The target is a SUI1 domain-containing protein from Euteleosteomorpha, a group of bony fishes, and the chain shown may be just one domain of it.

Target sequence: MQECHQFVFPGQEPLTKKGHLDPIDISVASRGSNKKVTLIKNLELYGLDPTVVSTALQRRVQASAVLQPLPGAKDRVIVQVQGNQIHHVGNLLLDHYKVPRKFIQGLEKAQKGGKKK

The starting design is a 68-residue minibinder: QYNYPTYKKSIKDLTVGVTIDHLGERYLVERIDEDDGDYRLTLRSLDKGNKLRPFDFFDDATIDVIIP

The predicted pose of the binder on its target:
């Protein structure tokens, strides 16, 4: 039996998805010796426009982002944001876009320990 | 707001005093600081109350500079 998911986001048309739905993935990667970037994938699977989300995120964190093609996927991208921004990405997705937490992977990595910067 | 004509410039070549189109808003570049290969710009918002805001860019960033 397939799972069925429905999403209604601000400024977006309603979206219904059936079957297994990969979560929005948030991770931090190193860029050089002491720099971090935050990678966000799978926004399109939830009907969220990566350009719109990227612009909103950049304004919130005051750091630049780029969209890079997702290898092997047509018309899908990775949002790459300067710095460790998991907290701000989580707040944007949870509070503004109202994405249910179960569809977001990676939030627990930034909410606890020494992420102070 | 309508986009103004711009040209692209490497952040490494950016100078204080130019006006840029950043994220759909106009900013005056008031200060440029380099820290370990990244750039922190102090930007004065020309569209929202002249507030100063820091903004961090990658060192390979390309900036849309507004043509005067």
């Amino acid at each position: 039996m397939q799972e069925c998911h429905q999403f209604v986001f601000p400024g977006q048309e309603p979206l219904t998805k059936k079957g297994h739905l990969d979560p929005i993935d948030i991770s931090v990667a190193s860029r050089g010796s002491n720099k971090k970037v935050t990678l966000i994938k799978n926004l399109e699977l939830y009907g969220l426009d990566p350009t719109v989300v990227s612009t909103a995120l950049q304004r919130r964190v005051q750091a630049s982002a780029v969209l890079q093609p997702l290898p092997g996927a047509k018309d899908r991208v990775i949002v790459q944001v300067q710095g460790n921004q998991i907290h701000h990405v989580g707040n944007l997705l949870l509070d503004h876009y109202k994405v249910p937490r179960k569809f977001i992977q990676g939030l627990e990595k930034a909410q606890k320990g020494g992420k102070k910067k | 707001q309508y986009n103004y004509p711009t040209y692209k410039k490497s952040i490494k070549d950016l100078t204080v005093g130019v006006t840029i189109d950043h994220l759909g808003e106009r900013y005056l570049v008031e200060r440029i600081d380099e820290d370990d290969g990244d750039y922190r710009l102090t930007l004065r918002s020309l569209d929202k109350g002249n507030k100063l805001r820091p903004f961090d860019f990658f060192d390979d960033a390309t900036i849309d500079v507004i043509i005067p």

The site on the target runs from a helix bearing Gln58 and Arg59, through a loop of Gln62, Ala63 and Ser64, to strands carrying Arg31, Lys35, Val37 and Gln82. Each candidate adds mutations, chosen by a script, to the best design so far. None of these binders has been made or tested, and all structures and binding effects are computed predictions.

Binder Phe58 rests against target Arg31, Val37 and Gln82. Could you tell me whether phenylalanine 58 to histidine weakens or strengthens the predicted grip?

It weakens it, and the mutation is dropped. The candidate cannot be placed reliably on the target. Histidine keeps a ring but is smaller and more polar, so it probably suits the nonpolar surface of Val37 less well.

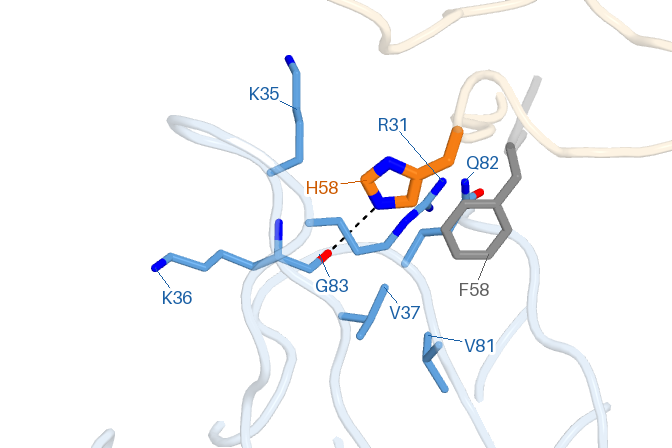
Phenylalanine 58 to histidine, with the old side chain in gray, the new one in orange, and target residues including Arg31, Val37 and Gln82 in blue. These views use one predicted model apiece and draw its polar contacts as dashes; the description keeps to bonds found in a majority of the models.

A quick check on phenylalanine 58 to serine, at the same loop position against target Arg31, Val37 and Gln82: gain, loss, or wash?

A predicted loss, so phenylalanine stays. No dependable bound arrangement emerges, and serine is likely too short to cover the surface beneath the ring.

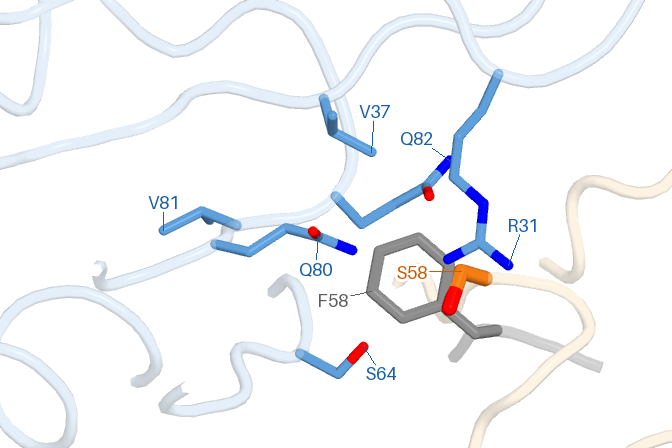
Phenylalanine 58 to serine, with target Arg31, Val37 and Gln82.

Binder His22, on the second strand, only grazes target Gln58. Does histidine 22 to asparagine weaken binding?

No, it is predicted to strengthen it, and Asn22 is carried forward. The asparagine makes no lasting contact with the target, so the contacts do not explain the gain.

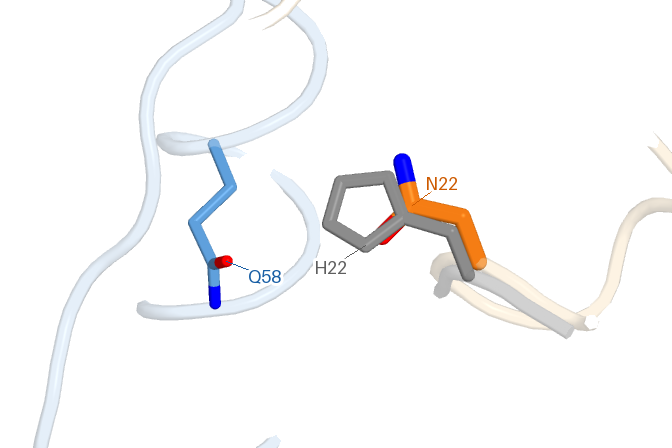
Histidine 22 to asparagine, beside target Gln58.

Binder Gly37 brushes target Lys35, while binder Phe55 lies against target Gln58, Gln62, Ala63 and Ser64. Does glycine 37 to aspartate with phenylalanine 55 to asparagine enhance affinity over the best design so far?

No, predicted affinity is greatly diminished, and neither is kept. The binder's placement becomes uncertain. Losing a large nonpolar side chain could be responsible, as could losing a flexible loop glycine, and this candidate cannot separate the two.

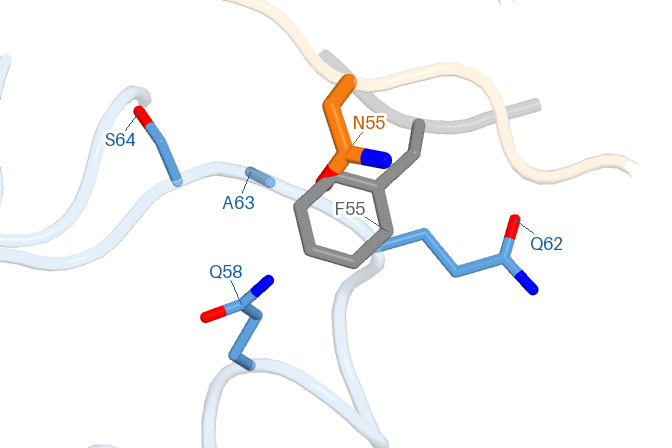
Phenylalanine 55 to asparagine, with target Gln58, Gln62, Ala63 and Ser64.

Binder Leu23 leans on target Gln58 and Arg59, with a backbone hydrogen bond to the latter. Binder Asp38 meets target Lys35 and hydrogen-bonds to Gln82. Does leucine 23 to phenylalanine with aspartate 38 to glutamine weaken or strengthen the grip?

It weakens the modelled grip severely, and both are discarded. There is no trustworthy complex to inspect. The ring may crowd the target helix, and glutamine gives up a negative charge near Lys35, so either might contribute.

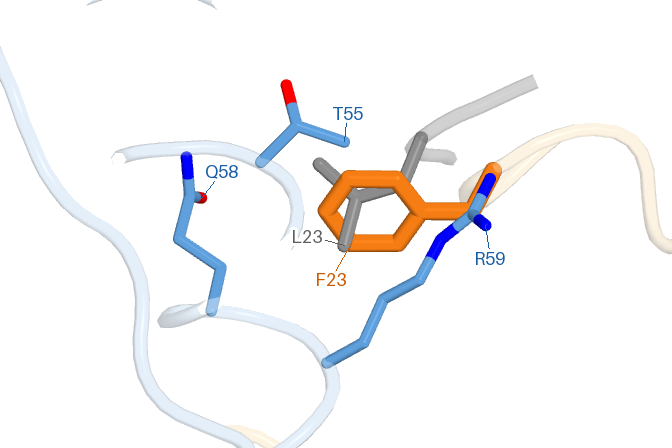
Leucine 23 to phenylalanine, with target Thr55, Gln58 and Arg59.

Binder Asp56 pairs its backbone with those of target Gln62 and Ser64 and touches Ala63, while binder Asp60 forms a salt bridge with target Arg31. Aspartate 56 to tyrosine plus aspartate 60 to glutamine: gain, loss, or wash?

A predicted wash, so neither is adopted. Tyr56 keeps the backbone pairing, which needs no particular side chain. The salt bridge disappears, while binder Phe58 gains contact with target Ala65, Gln80 and Val81, so the changes may offset each other.

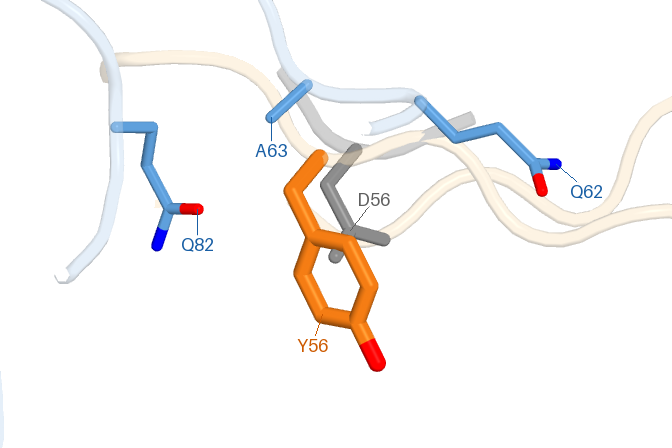
Aspartate 56 to tyrosine, with target Gln62, Ala63 and Gln82.

Binder Leu23 sits against target Gln58 and Arg59, and binder Phe57 against target Ser64. Does leucine 23 to methionine with phenylalanine 57 to asparagine weaken binding?

Yes, by a wide margin in the prediction, and the pair is rejected. With the bound position in doubt and two nonpolar contacts altered at once, this result alone cannot assign the blame.

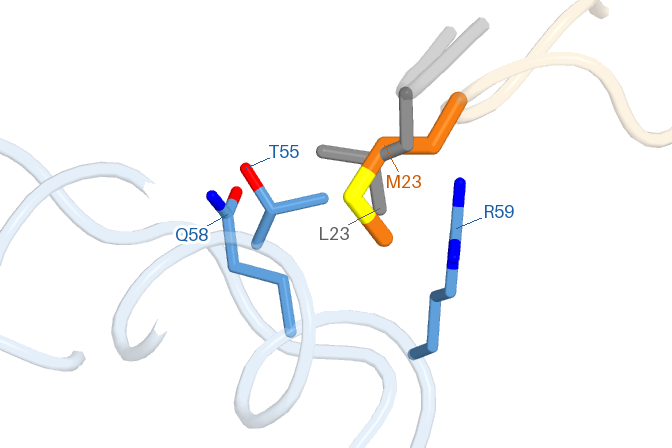
Leucine 23 to methionine, one of the paired mutations, with target Thr55, Gln58 and Arg59.

Does leucine 23 to methionine alone, at that contact with target Gln58 and Arg59, give enhanced affinity?

No, computed affinity is diminished, and leucine remains. Methionine keeps the same partners and the backbone hydrogen bond, so the contacts do not account for the loss, though its more flexible chain may fit less snugly. The larger loss in the previous candidate suggests that replacing binder Phe57 does harm too.

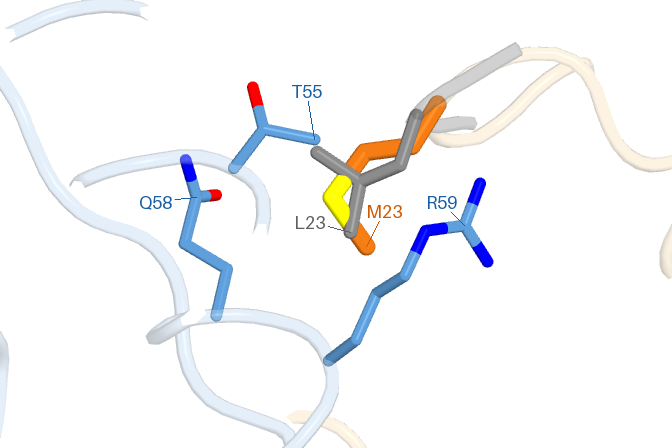
Leucine 23 to methionine, with target Thr55, Gln58 and Arg59.

Binder Gly37 lies just within reach of target Lys35, and binder Phe55 covers target Gln58 and the loop from Gln62 to Ser64. Would glycine 37 to arginine with phenylalanine 55 to glutamine weaken or strengthen the grip?

It is expected to weaken it, and neither goes forward. The candidate finds no convincing position. A positive charge near Lys35 and a polar replacement for the ring are both plausible causes.

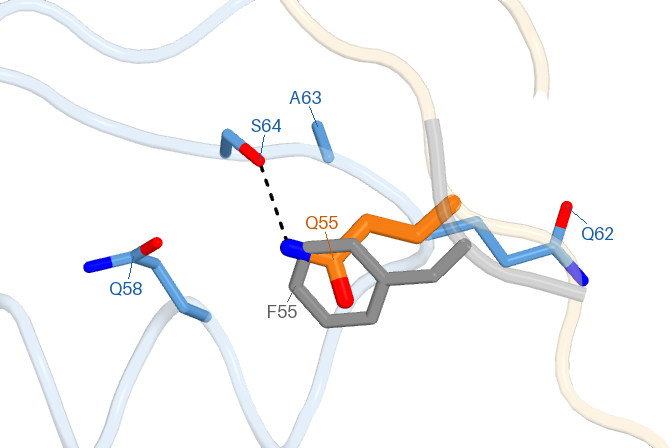
Phenylalanine 55 to glutamine, with target Gln58, Gln62, Ala63 and Ser64.

Binder Arg53, on the fifth strand, makes only glancing contact with target Gln62. Is arginine 53 to methionine a gain, a loss, or a wash?

A wash in the prediction, so the best design so far is unchanged. Methionine touches Gln62 just as lightly, which suggests that neither side chain contributes much in this arrangement.

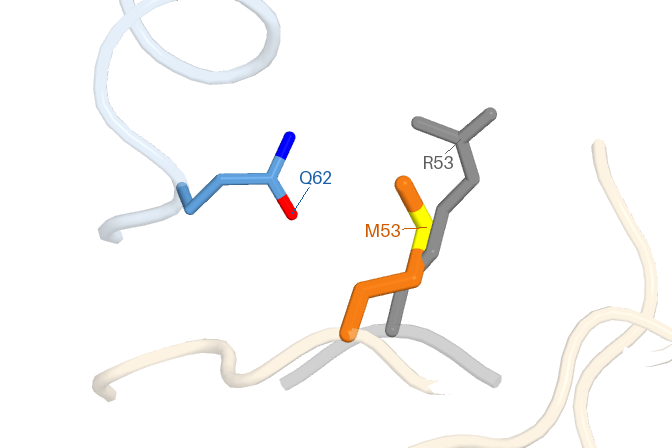
Arginine 53 to methionine, beside target Gln62.

Does phenylalanine 58 to aspartate, replacing the ring that meets target Arg31, Val37 and Gln82, weaken binding?

Yes, predicted binding falls sharply, and the mutation is set aside. No reliable complex is obtained. An acid might seem a good partner for Arg31, but it removes broad nonpolar contact and would probably be costly to bury beside Val37.

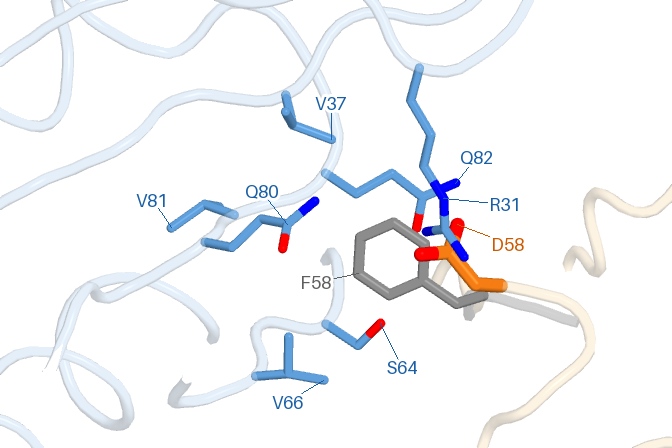
Phenylalanine 58 to aspartate, laid onto the earlier design's pose, with target Arg31, Val37 and Gln82.

Binder Leu23 reaches from its loop to target Gln58 and Arg59. Does the leucine 23 to asparagine candidate show enhanced affinity?

No, modelled affinity is much diminished, and leucine is retained. Where the candidate would sit is unclear. Asparagine is near leucine in size but polar, so the position seems to need nonpolar contact with the carbon stems of the helix's side chains.

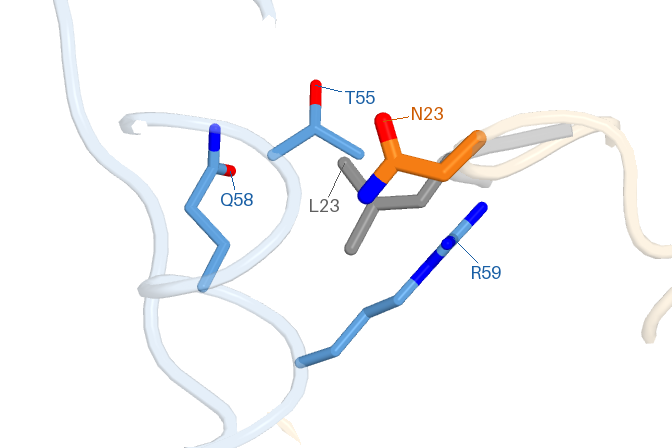
Leucine 23 to asparagine, laid onto the earlier design's pose, with target Thr55, Gln58 and Arg59.

Binder Asp38, on the fourth strand, touches target Lys35 and hydrogen-bonds to target Gln82. Can you say whether aspartate 38 to alanine weakens or strengthens the grip?

It weakens the predicted grip greatly, so aspartate stays. The candidate has no well-defined placement. Alanine offers neither a side-chain hydrogen bond nor a negative charge, and either may matter beside this positively charged patch.

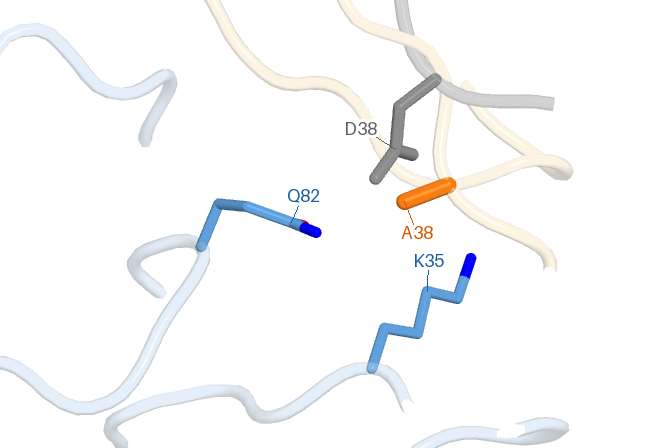
Aspartate 38 to alanine, with target Lys35 and Gln82.

A quick check on phenylalanine 55 to tyrosine, where the ring contacts target Gln58, Gln62, Ala63 and Ser64: gain, loss, or wash?

A computed loss, and it is not kept. The bound geometry is uncertain. Tyrosine adds only a hydroxyl group, suggesting that this spot tolerates extra length or polarity poorly.

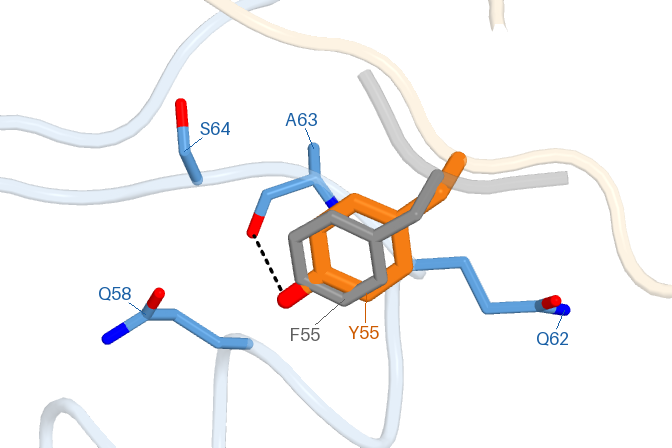
Phenylalanine 55 to tyrosine, with target Gln58, Gln62, Ala63 and Ser64.

Does phenylalanine 55 to leucine, against that same junction of target Gln58 and the neighboring loop, weaken binding?

No, it strengthens predicted binding greatly, and this becomes the best design so far. Leu55 keeps the ring's partners, while contacts shift around it. Binder Asn22 now hydrogen-bonds to target Gln58, binder Leu23 reaches target Ser54, and binder Glu25 forms a salt bridge with target Arg59. Leu23 loses its backbone hydrogen bond to Arg59, and binder Asp56 its contact with target Ala63. A smaller side chain that is still nonpolar probably lets the binder settle better against the helix.

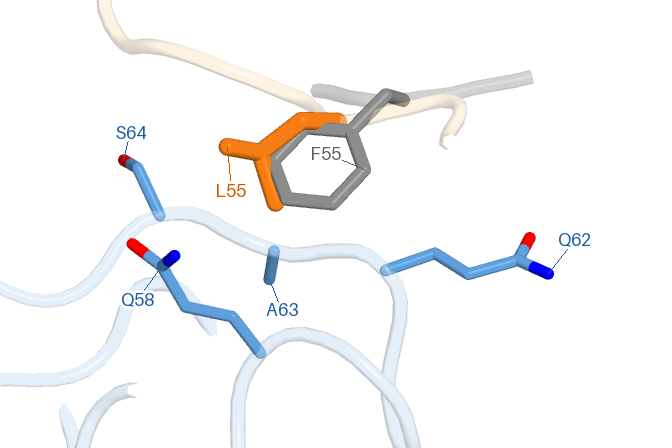
Phenylalanine 55 to leucine, with target Gln58, Gln62, Ala63 and Ser64.

Binder Arg53 now lies against target Arg59, bringing positive charges together. Does arginine 53 to methionine enhance affinity over the best design so far?

Yes, predicted affinity is enhanced, and Met53 is kept. Methionine holds the contact without the charge, and binder Lys48 is no longer close to Arg59 either. Relief of repulsion is the likely reason, which would also explain why the same mutation makes no difference when Arg53 only skims target Gln62.

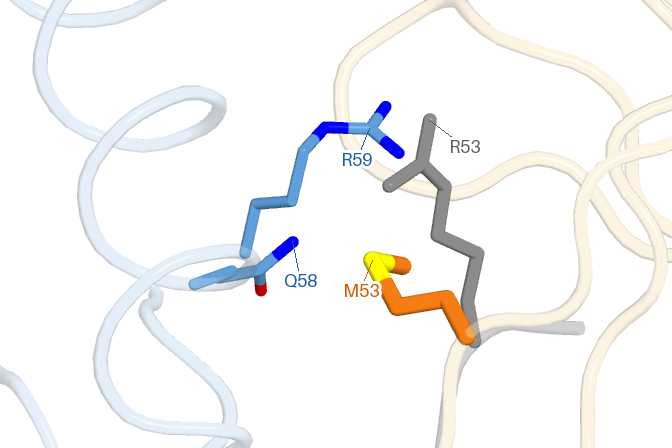
Arginine 53 to methionine, with target Gln58 and Arg59.

Binder Phe58 now nestles among target Arg31, Lys35, Val37 and Gln82, with a backbone hydrogen bond to Gln82. Does phenylalanine 58 to methionine weaken or strengthen the grip?

It weakens the computed grip substantially, so the ring stays. Methionine preserves the other contacts but loses Val37. Together with the histidine, serine and aspartate results, this suggests that the position needs both nonpolar character and the breadth of the ring.

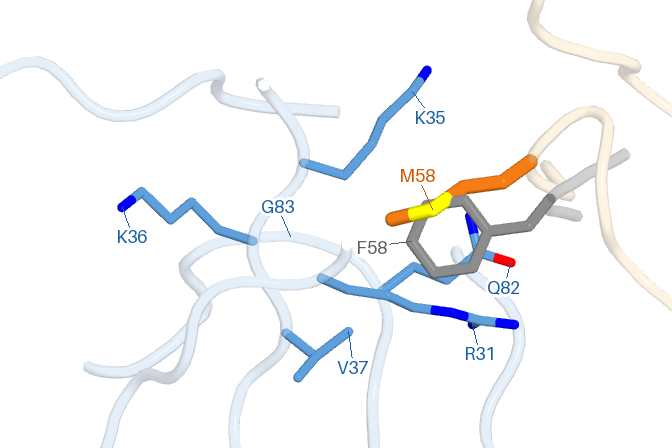
Phenylalanine 58 to methionine, with target Arg31, Lys35, Val37 and Gln82.

Binder Tyr27 scarcely reaches target Arg59, and binder Asp56 pairs backbone to backbone with target Gln62 and Ser64. Tyrosine 27 to alanine plus aspartate 56 to valine: gain, loss, or wash?

A predicted gain, and both are carried forward. Ala27 has no persistent target contact, while Val56 keeps the pairing and adds contact with target Ala63 and Gln82. Binder Asp36 gains a salt bridge and a backbone hydrogen bond with target Lys35, although binder Leu55 leaves target Ser64 and binder Lys48 again approaches target Arg59. Valine favors strands and may steady the paired segment, but neither mutation is tried alone, so the credit cannot be divided.

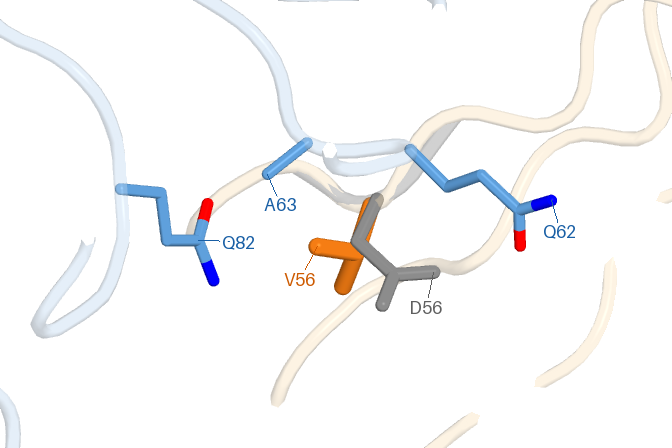
Aspartate 56 to valine, with target Gln62, Ala63 and Gln82.

Which design is best overall?

It is the one combining histidine 22 to asparagine, tyrosine 27 to alanine, arginine 53 to methionine, phenylalanine 55 to leucine and aspartate 56 to valine. It is predicted to bind far better than the start, and its interface is modelled with confidence.

Final sequence: QYNYPTYKKSIKDLTVGVTIDNLGERALVERIDEDDGDYRLTLRSLDKGNKLMPLVFFDDATIDVIIP

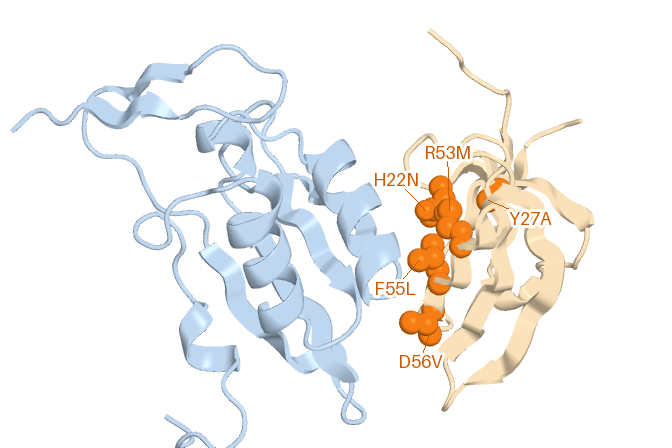
The whole final complex, with the target in pale blue, the binder in pale orange and the side chains that differ from the start as orange spheres.

What does this target want from a binder?

The predictions favor an interface centered on binder positions 55 to 58, with the backbone of position 56 paired to target Gln62 and Ser64. They favor a compact, nonpolar leucine at 55 over either phenylalanine or tyrosine, accommodate valine at 56, and appear to prefer keeping phenylalanine at 57. At 58, phenylalanine against target Arg31, Val37 and Gln82 outperforms every replacement tried.

On one flank, they favor binder acids facing target Lys35 and Arg31. The evidence is strongest for Asp38, with Asp36 and Asp60 also forming salt bridges. On the other flank, the target helix is best met by binder Leu23, with Asn22 hydrogen-bonding to target Gln58 and Glu25 pairing with target Arg59. The predictions argue against polar, bulkier or more flexible replacements for Leu23, against removing the acid at 38, and against a positive charge at 53 once that position lies beside target Arg59.